Researcher: The target is a DUF6883 domain-containing protein from Planctomycetia: MPIPHSESAVVPAEKLTDYLLNLSHPVGGPKARWFQSHGFVVESAESLKECLLGIARTSDDFAEEMTLYGAKYVGRGELECPDGARPRIVTVWIVETGTLAPRFVTAYPDEVDS

The starting binder is a nanobody, numbered sequentially along its chain: EVQLLESGGGEVQPGGSLRLSCAASGFTGALTEDSWYRQAPGKQREWVSTIYEDGGTMYAESVKGRFTISRDNAKNTLYLQMSSLRAEDTAVYYCAKLYFDLPTLKPSPSSWGQGTLVTVKP

Folding the sequences together gives this model.
């Protein structure tokens, strides 16, 4: 299913620079190596942000789960990488209780090849 | 409040196997990326493995092919099956859950339990 209000989706800049692209992050470091192997670097985090927002706006492959914090959306999309590859990734978004805009939580490589 | 309890550590000979468990309580279905970490004496805590929301996994190179992470969502329990154990695997092992802390996606240091000690005898 598509994410509701995807046009209003937000990717906080610190999620990219401090977590997803931070090689030294204790949880995010392994993912940071994967993203950087495809050409995403901290200095150009804006390009990754635009790719993630594009997935939120165009993908209809999301599963909704209600949580104590709001509606969680987990879905797959193609990541248009600087190295020219188009791997699939999983993206996770949250619409907090009492809000409308999806907010980026995390992303990681999709291990299922299509 | 999430509480994590690691168990299953012990003393084992080289080449042996152990299965670690991490029971979580106070957690009610927020997104999780479940991870194992370890800390050897005199070293910094290092990442071992992560299992993601969709069941995908990643492993540190030093453990790939020897360790298997898994999760039982019905029991809210995370596992680490360790095999072909070596002396360098000796460490206190910790689990971590990443849930909807929306400003950050970091495990809280206050969420770390006592850990479970794995000792591989020389």
């Amino acid at each position: 299913m598509p994410i509701p209000h995807s046009e209003s989706a937000v990717v906080p800049a610190e999620k990219l620079t401090d977590y997803l692209l931070n090689l030294s992050h204790p949880v995010g470091g392994p993912k940071a190596r994967w993203f950087q192997s495809h050409g995403f670097v901290v200095e150009s985090a804006e390009s990754l942000k635009e790719c993630l927002l594009g997935i939120a706006r165009t993908s209809d492959d999301f599963a909704e789960e209600m949580t104590l914090y709001g509606a969680k959306y987990v879905g797959r999309g193609e990541l248009e990488c600087p190295d020219g590859a188009r791997p699939r990734i999983v993206t996770v978004w949250i619409v907090e209780t009492g809000t409308l805009a999806p907010r980026f939580v995390t992303a990681y490589p999709d291990e299922v090849d299509s | 409040e999430v509480q994590l309890l690691e168990s299953g550590g012990g003393e084992v000979q080289p080449g042996g196997s152990l299965r670690l468990s991490c029971a979580a309580s106070g957690f009610t279905g927020a997104l999780t990326e479940d991870s194992w970490y370890r800390q050897a004496p005199g070293k910094q805590r290092e990442w071992v493995s992560t299992i993601y929301e969709d069941g995908g996994t990643m492993y540190a190179e030093s453990v790939k092919g020897r360790f298997t992470i898994s999760r039982d969502n019905a029991k809210n329990t995370l596992y680490l099956q360790m095999s072909s154990l070596r002396a360098e695997d000796t460490a206190v092992y910790y689990c971590a859950k990443l849930y909807f802390d929306l400003p950050t996606l970091k495990p809280s240091p206050s969420s770390w339990g006592q850990g479970t000690l794995v000792t591989v005898k020389p």

What does the site look like?

Modeller: Every structure and outcome here is computed, not measured. The target offers helix residues Y19, P30 and K31, loop residues P26, V27 and Y69, and strands bearing K72, R76, V105, T106 and Y108. The binder meets them with all three CDR loops and with framework residues Y37 and W47. Each variant is built on, and compared with, the best design so far, which we call the template.

Researcher: Briefly, what does G29S/E33W do to binding?

Modeller: It is predicted to impair it. In CDR1, G29 has no steady contact, but E33 forms a salt bridge with target K31 and hydrogen bonds to target Y19 and T106. The variant cannot be placed reliably. A bulky, uncharged tryptophan probably suits that polar spot poorly, though G29S may contribute.

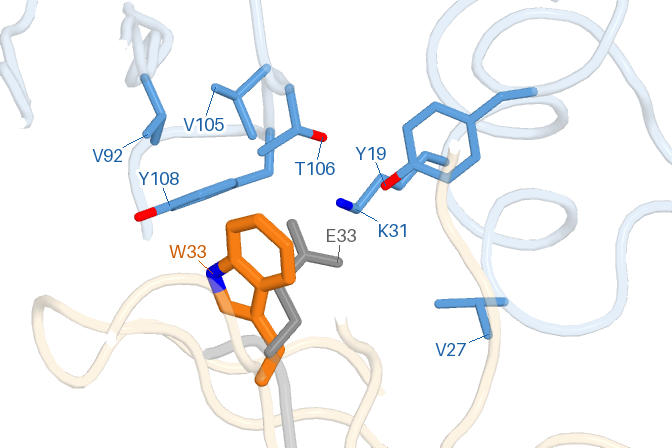
E33W, with the old side chain gray, the new one orange, and target residues including Y19, K31 and T106 blue. Each close-up shows one of several predicted models, with close polar atoms joined by dashes; the text follows the consensus of the predictions, so the two can differ.

Researcher: Is L102G/P107Y deleterious to binding?

Modeller: Yes, the prediction is unfavorable, and the pose is uncertain. In the template's CDR3, L102 only grazes target E96 and P107 has no steady partner, so contacts explain little. Adding glycine and removing proline could loosen the loop.

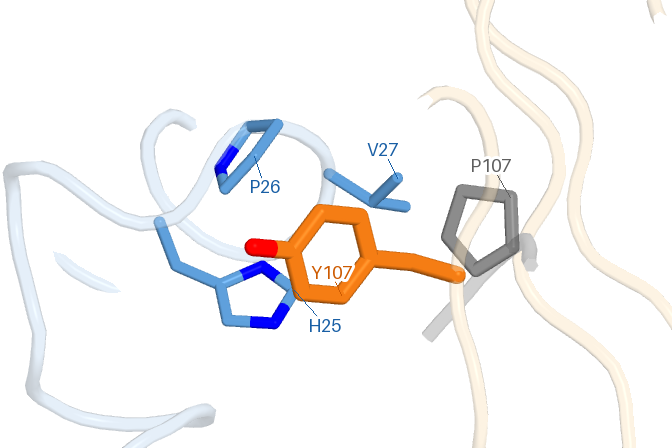
P107Y beside target H25, P26 and V27.

Researcher: Would you expect E33T/G56K to improve, impair or maintain binding?

Modeller: I expect it to impair binding. No dependable pose emerges. Threonine is shorter than glutamate and cannot form the salt bridge to target K31, while lysine adds bulk in CDR2 where G56 just brushes target E111. Both replacements of E33 fare badly, suggesting the acid matters, but neither comes alone.

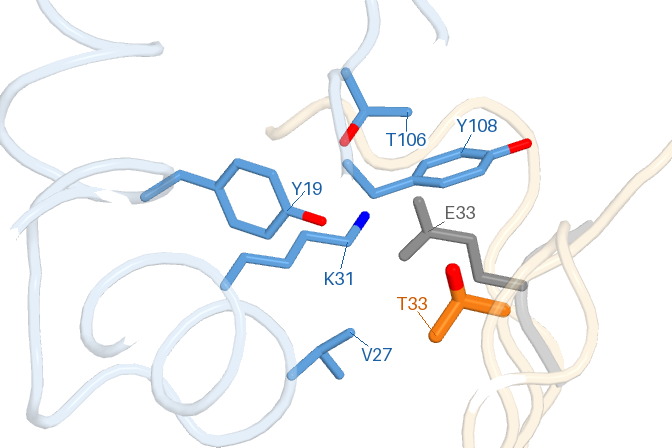
E33T with target Y19, K31 and T106.

Researcher: Does D54A/T104S leave binding intact?

Modeller: Yes, and predicted binding improves, so both changes enter the template. In CDR2, D54 has a salt bridge with target R76. A54 gives that up, but its backbone hydrogen bonds to target R76 and still to Y108, and it nestles against target V90 as well as Y108. CDR3 position 104 has no steady contact either way. Elsewhere, E33 loses its bond to target Y19, and Y37 its packing against target P26. A methyl group may suit this partly hydrophobic patch better than an acid, though neither change is isolated.

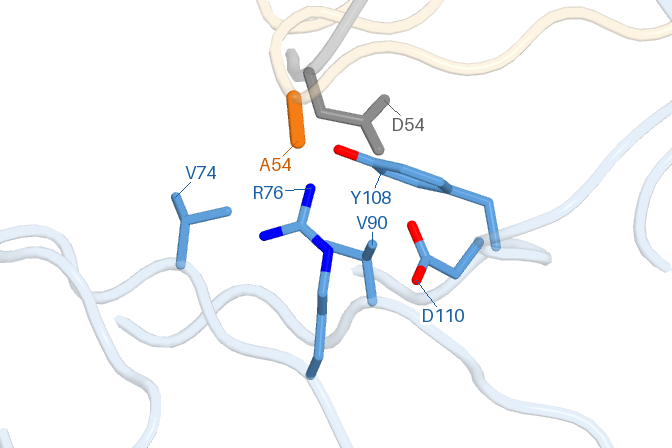
D54A among target R76, V90 and Y108.

Researcher: Does K106A bring stronger binding than the template's?

Modeller: No, modelled binding is about the same, and K106 stays. Lysine and alanine at this CDR3 position both only skim target K15, so the side chain seems to matter little. The backbone bond from A54 to target R76 disappears without evident cost.

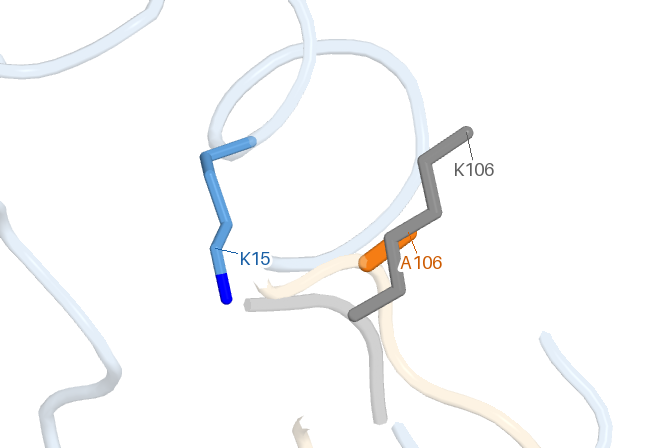
K106A near target K15.

Researcher: What is the short answer on L98I?

Modeller: It improves predicted binding and joins the template. Both side chains rest against target V27, but further along CDR3, the backbone of P103 gains a hydrogen bond to target R103. Isoleucine branches closer to the backbone, which may settle the loop while preserving the hydrophobic contact.

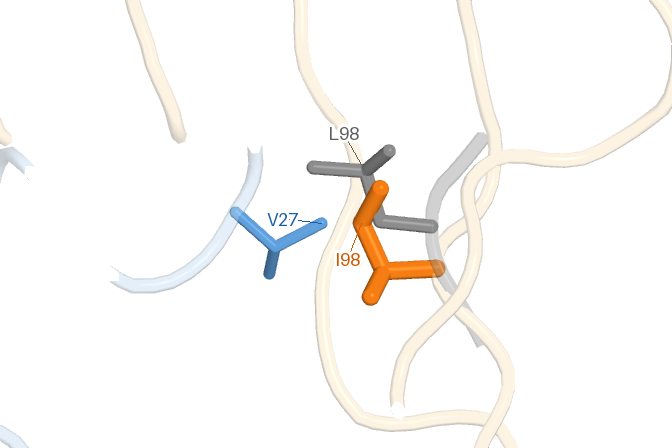
L98I beside target V27.

Researcher: Does I98L/L105T harm binding?

Modeller: Yes, it is predicted to. Position 98 still meets target V27. In CDR3, L105 lies against target I94, R103 and V105, with a backbone bond to target K15; threonine trades all that for contact with target E14. F100 leaves target Y19 and T106 for K72, and P103 loses its backbone bond. Undoing a helpful change and removing a hydrophobic anchor may both cost something.

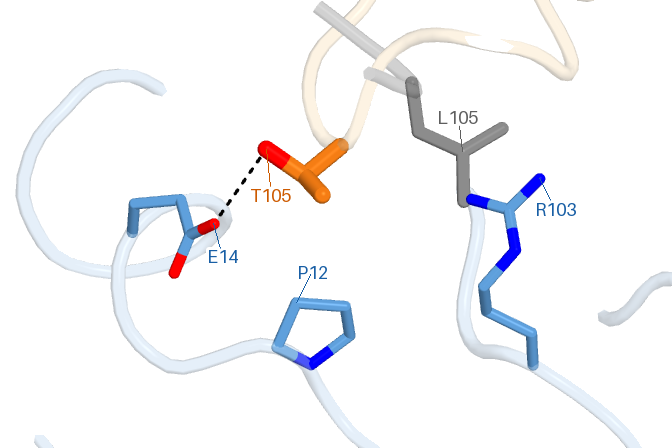
L105T, with the old binder laid onto the new pose, near target P12, E14 and R103.

Researcher: What is your estimate for T32H/T57L: better, worse or unchanged?

Modeller: Computed binding is roughly unchanged, so the template stands. In CDR1, histidine loses the contact T32 makes with target T106. In CDR2, leucine sits against target V112, which T57 hardly reaches. L31 and D101 also pick up contacts with target Y69. Gains and losses may cancel.

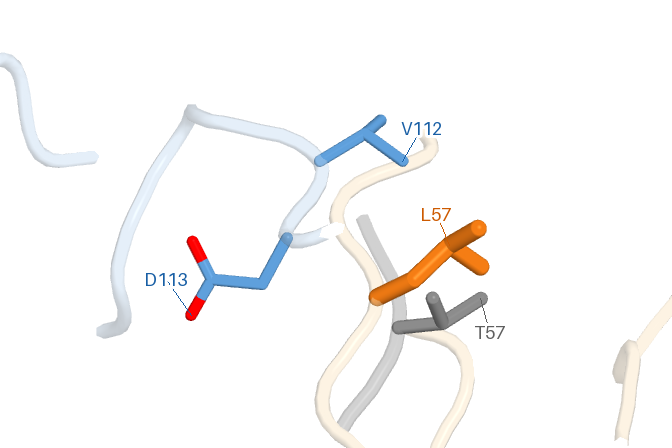
T57L with target V112 and D113.

Researcher: Is binding preserved with A54G/G56S?

Modeller: No, it is predicted to suffer. Glycine at 54 loses the packing against target V90 and Y108, along with the backbone bond to Y108. Serine at 56 touches target Y108 and hydrogen bonds to target D110 and the P109 backbone. Either those gains fail to repay the lost methyl, or serine carries its own cost.

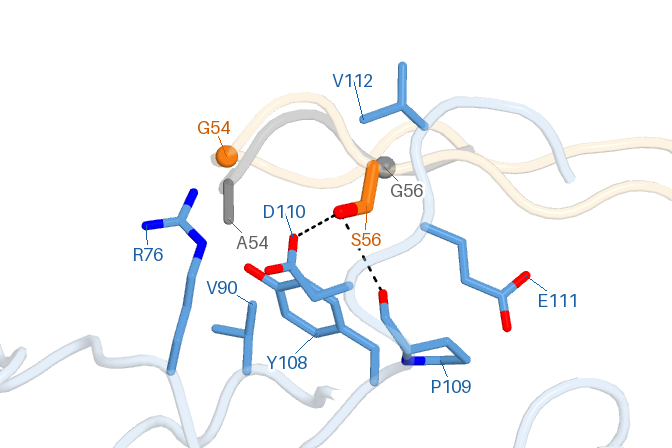
A54G and G56S with target V90, Y108, P109 and D110.

Researcher: Does G56S/F100H bind more strongly than the template?

Modeller: No, modelled binding weakens. S56 again bonds to the backbone of target P109. In CDR3, H100 keeps phenylalanine's contacts with target Y19, V105 and T106 and adds a hydrogen bond to target K15, while P107 leaves target V27. These contacts, mostly gains, do not explain the decline.

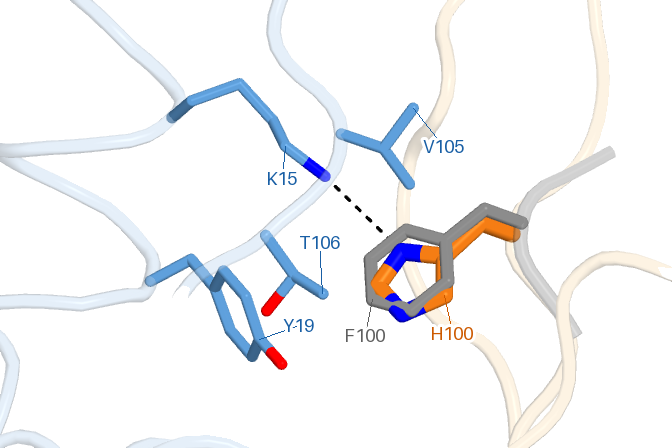
F100H among target K15, Y19, V105 and T106.

Researcher: In brief, how does L31S/M58I affect binding?

Modeller: It impairs predicted binding. In CDR1, serine loses the backbone bond from L31 to target K72. In CDR2, M58 contacts target P30, P109 and V112; isoleucine keeps only P30 of these and adds target D113. Binder T57, Y59 and K64 gain polar contacts with that same aspartate, apparently without compensating. Either change could be responsible.

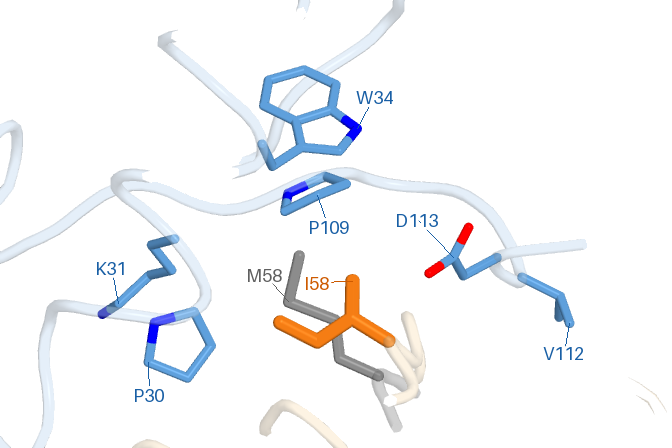
M58I with target P30, P109, V112 and D113.

Researcher: Is Y52I/T57I detrimental?

Modeller: Yes, predicted binding is far worse. In CDR2, Y52 lies against target K31 and Y108, whereas isoleucine reaches only Y108. Position 57 loses its faint contacts with target V112 and D113. The pose shifts, and although some new contacts form, E53 loses its salt bridge to target K72 and A54 leaves target V90. The aromatic ring may be what seats this loop, but T57I could share the blame.

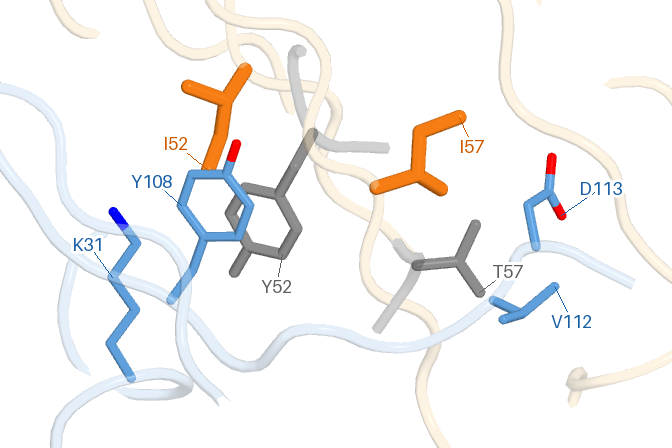
Y52I and T57I with target K31, Y108, V112 and D113.

Researcher: Should T32P/L102I improve, impair or maintain binding?

Modeller: It is expected to impair it. Proline loses the contact between T32 and target T106, while either residue at 102 meets target Y69 and E96, and L31 gains target V92. Histidine at 32 loses the same contact in a neutral variant, so I suspect proline's backbone constraint or the altered branching at 102.

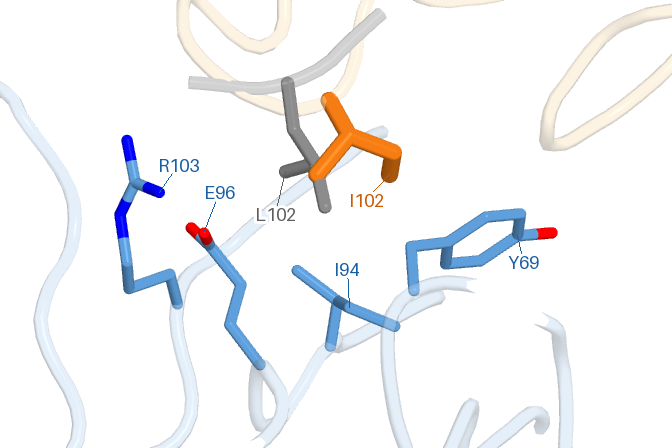
L102I near target Y69, I94 and E96.

Researcher: Does binding hold up with Y52F/F100H?

Modeller: Yes, it is predicted to improve, and both changes pass into the template. F52 keeps the ring against target K31 and Y108, so the hydroxyl seems dispensable. H100 again adds a bond to target K15 while retaining its packing, and P107 again leaves target V27. Since F100H also appears in a losing pair, the accompanying change seems to matter, and neither change can take sole credit.

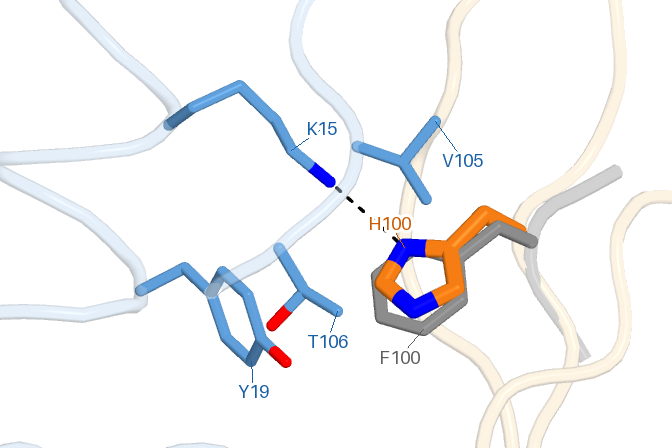
F100H beside target K15, Y19, V105 and T106.

Researcher: Does P109T strengthen binding?

Modeller: No, computed binding roughly matches the template's, and proline stays. Both residues at this CDR3 position only graze target V27, consistent with a tolerant spot at the rim.

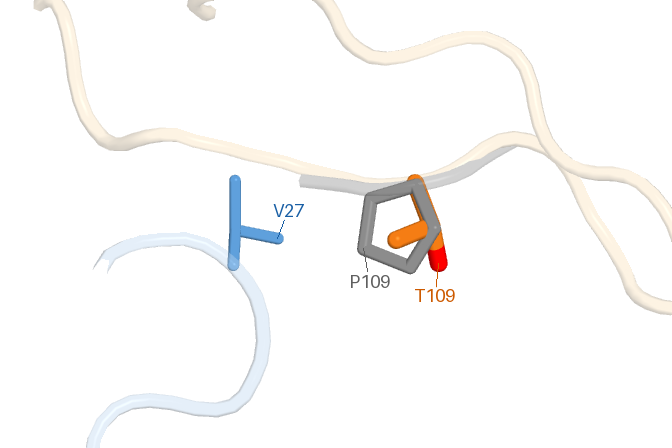
P109T near target V27.

Researcher: Briefly, what happens with P103R/L105S?

Modeller: Predicted binding falls. Arginine loses the backbone bond from P103 to target R103 and merely brushes target Y69, although L102 takes over such a bond while leaving target E96. Serine at 105 hydrogen bonds to target E14 and keeps the backbone bond to target K15, but abandons target I94, R103 and V105. Polar contacts seem a poor substitute for leucine's packing.

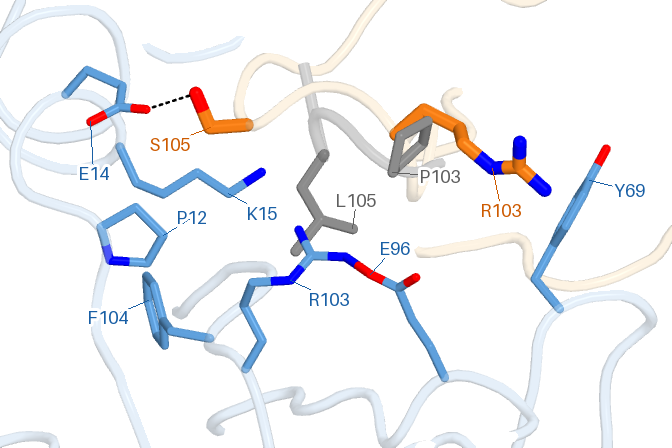
L105S and P103R with target E14, K15, Y69 and R103.

Researcher: Is L105S/P109T deleterious?

Modeller: Yes, severely so in the prediction. S105 makes only glancing contacts, and T109 has no steady one. The backbone bonds from L31 to target K72 and from P103 to target R103 also go. Because P109T alone is neutral, losing the leucine is the likely cause, in line with the other variants that put a small polar residue at 105.

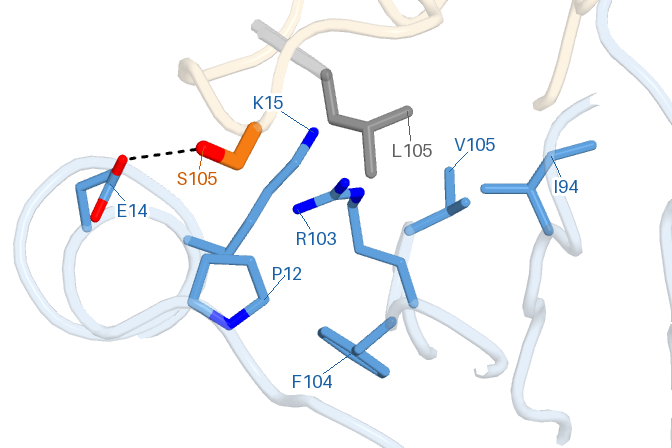
L105S with target K15, I94, R103 and V105.

Researcher: Which way would you estimate G56S alone moves binding, if at all?

Modeller: Predicted binding weakens. G56 scarcely reaches target V112, while serine bonds to the backbone of target P109 and touches target D110. Yet L31 swaps its bond to target K72 for simple packing, T32 leaves target T106, and L102 leaves target I94. Glycine may allow a backbone shape that seats the whole binder better, so serine could also have burdened the earlier pairs containing it.

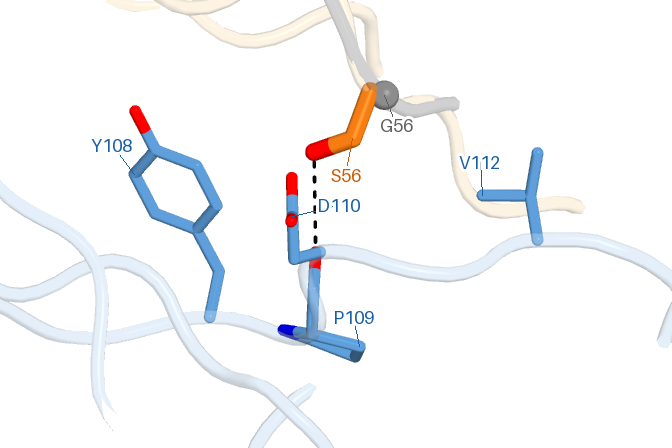
G56S beside target P109, D110 and V112.

Researcher: Does M58V leave binding intact?

Modeller: No, modelled binding drops sharply. M58 rests against target P30, and valine makes no steady contact. Methionine's long, flexible side chain probably spans a gap that a short, branched one cannot.

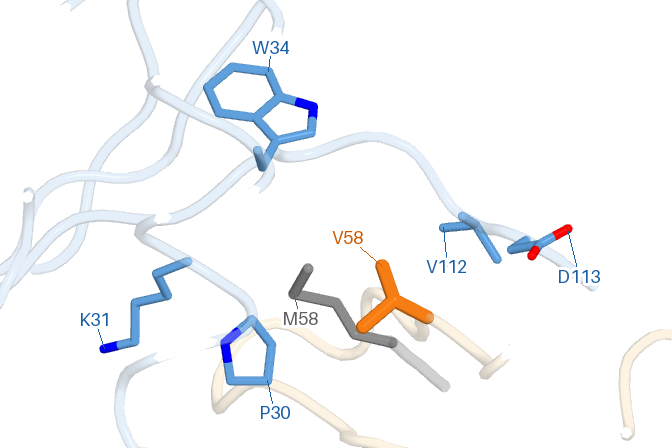
M58V with target P30, K31 and W34.

Researcher: Which design comes out best overall?

Modeller: The one carrying Y52F/D54A/L98I/F100H/T104S: EVQLLESGGGEVQPGGSLRLSCAASGFTGALTEDSWYRQAPGKQREWVSTIFEAGGTMYAESVKGRFTISRDNAKNTLYLQMSSLRAEDTAVYYCAKIYHDLPSLKPSPSSWGQGTLVTVKP

Its predicted binding is far better than that of the starting design, and its interface is modelled with confidence.

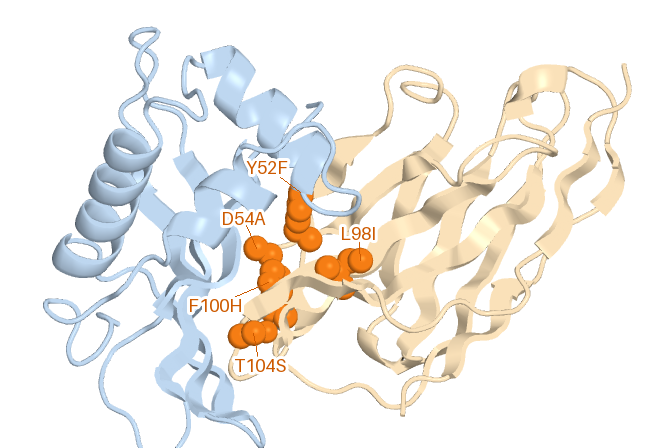
The final complex, with the target pale blue, the binder pale orange, and side chains that differ from the start as orange spheres.

Researcher: So what does this target want from a binder?

Modeller: In CDR2, the predictions favor an aromatic ring at 52 against target K31 and Y108, a small alanine at 54 by target V90, glycine at 56, and methionine at 58 reaching target P30. In CDR3, they favor isoleucine at 98 on target V27, a ring at 100 over target Y19, V105 and T106, and leucine at 105 on target I94, R103 and V105. They also support keeping an acid at 33 opposite target K31, though that rests on paired changes. Binder positions 106 and 109 appear more forgiving.

The predictions argue against small polar residues at 105, a short branched side chain at 58, and probably loss of the ring at 52. They also caution against chasing hydrogen bonds for their own sake: serine at 56 gains one locally, yet every variant carrying it fares worse.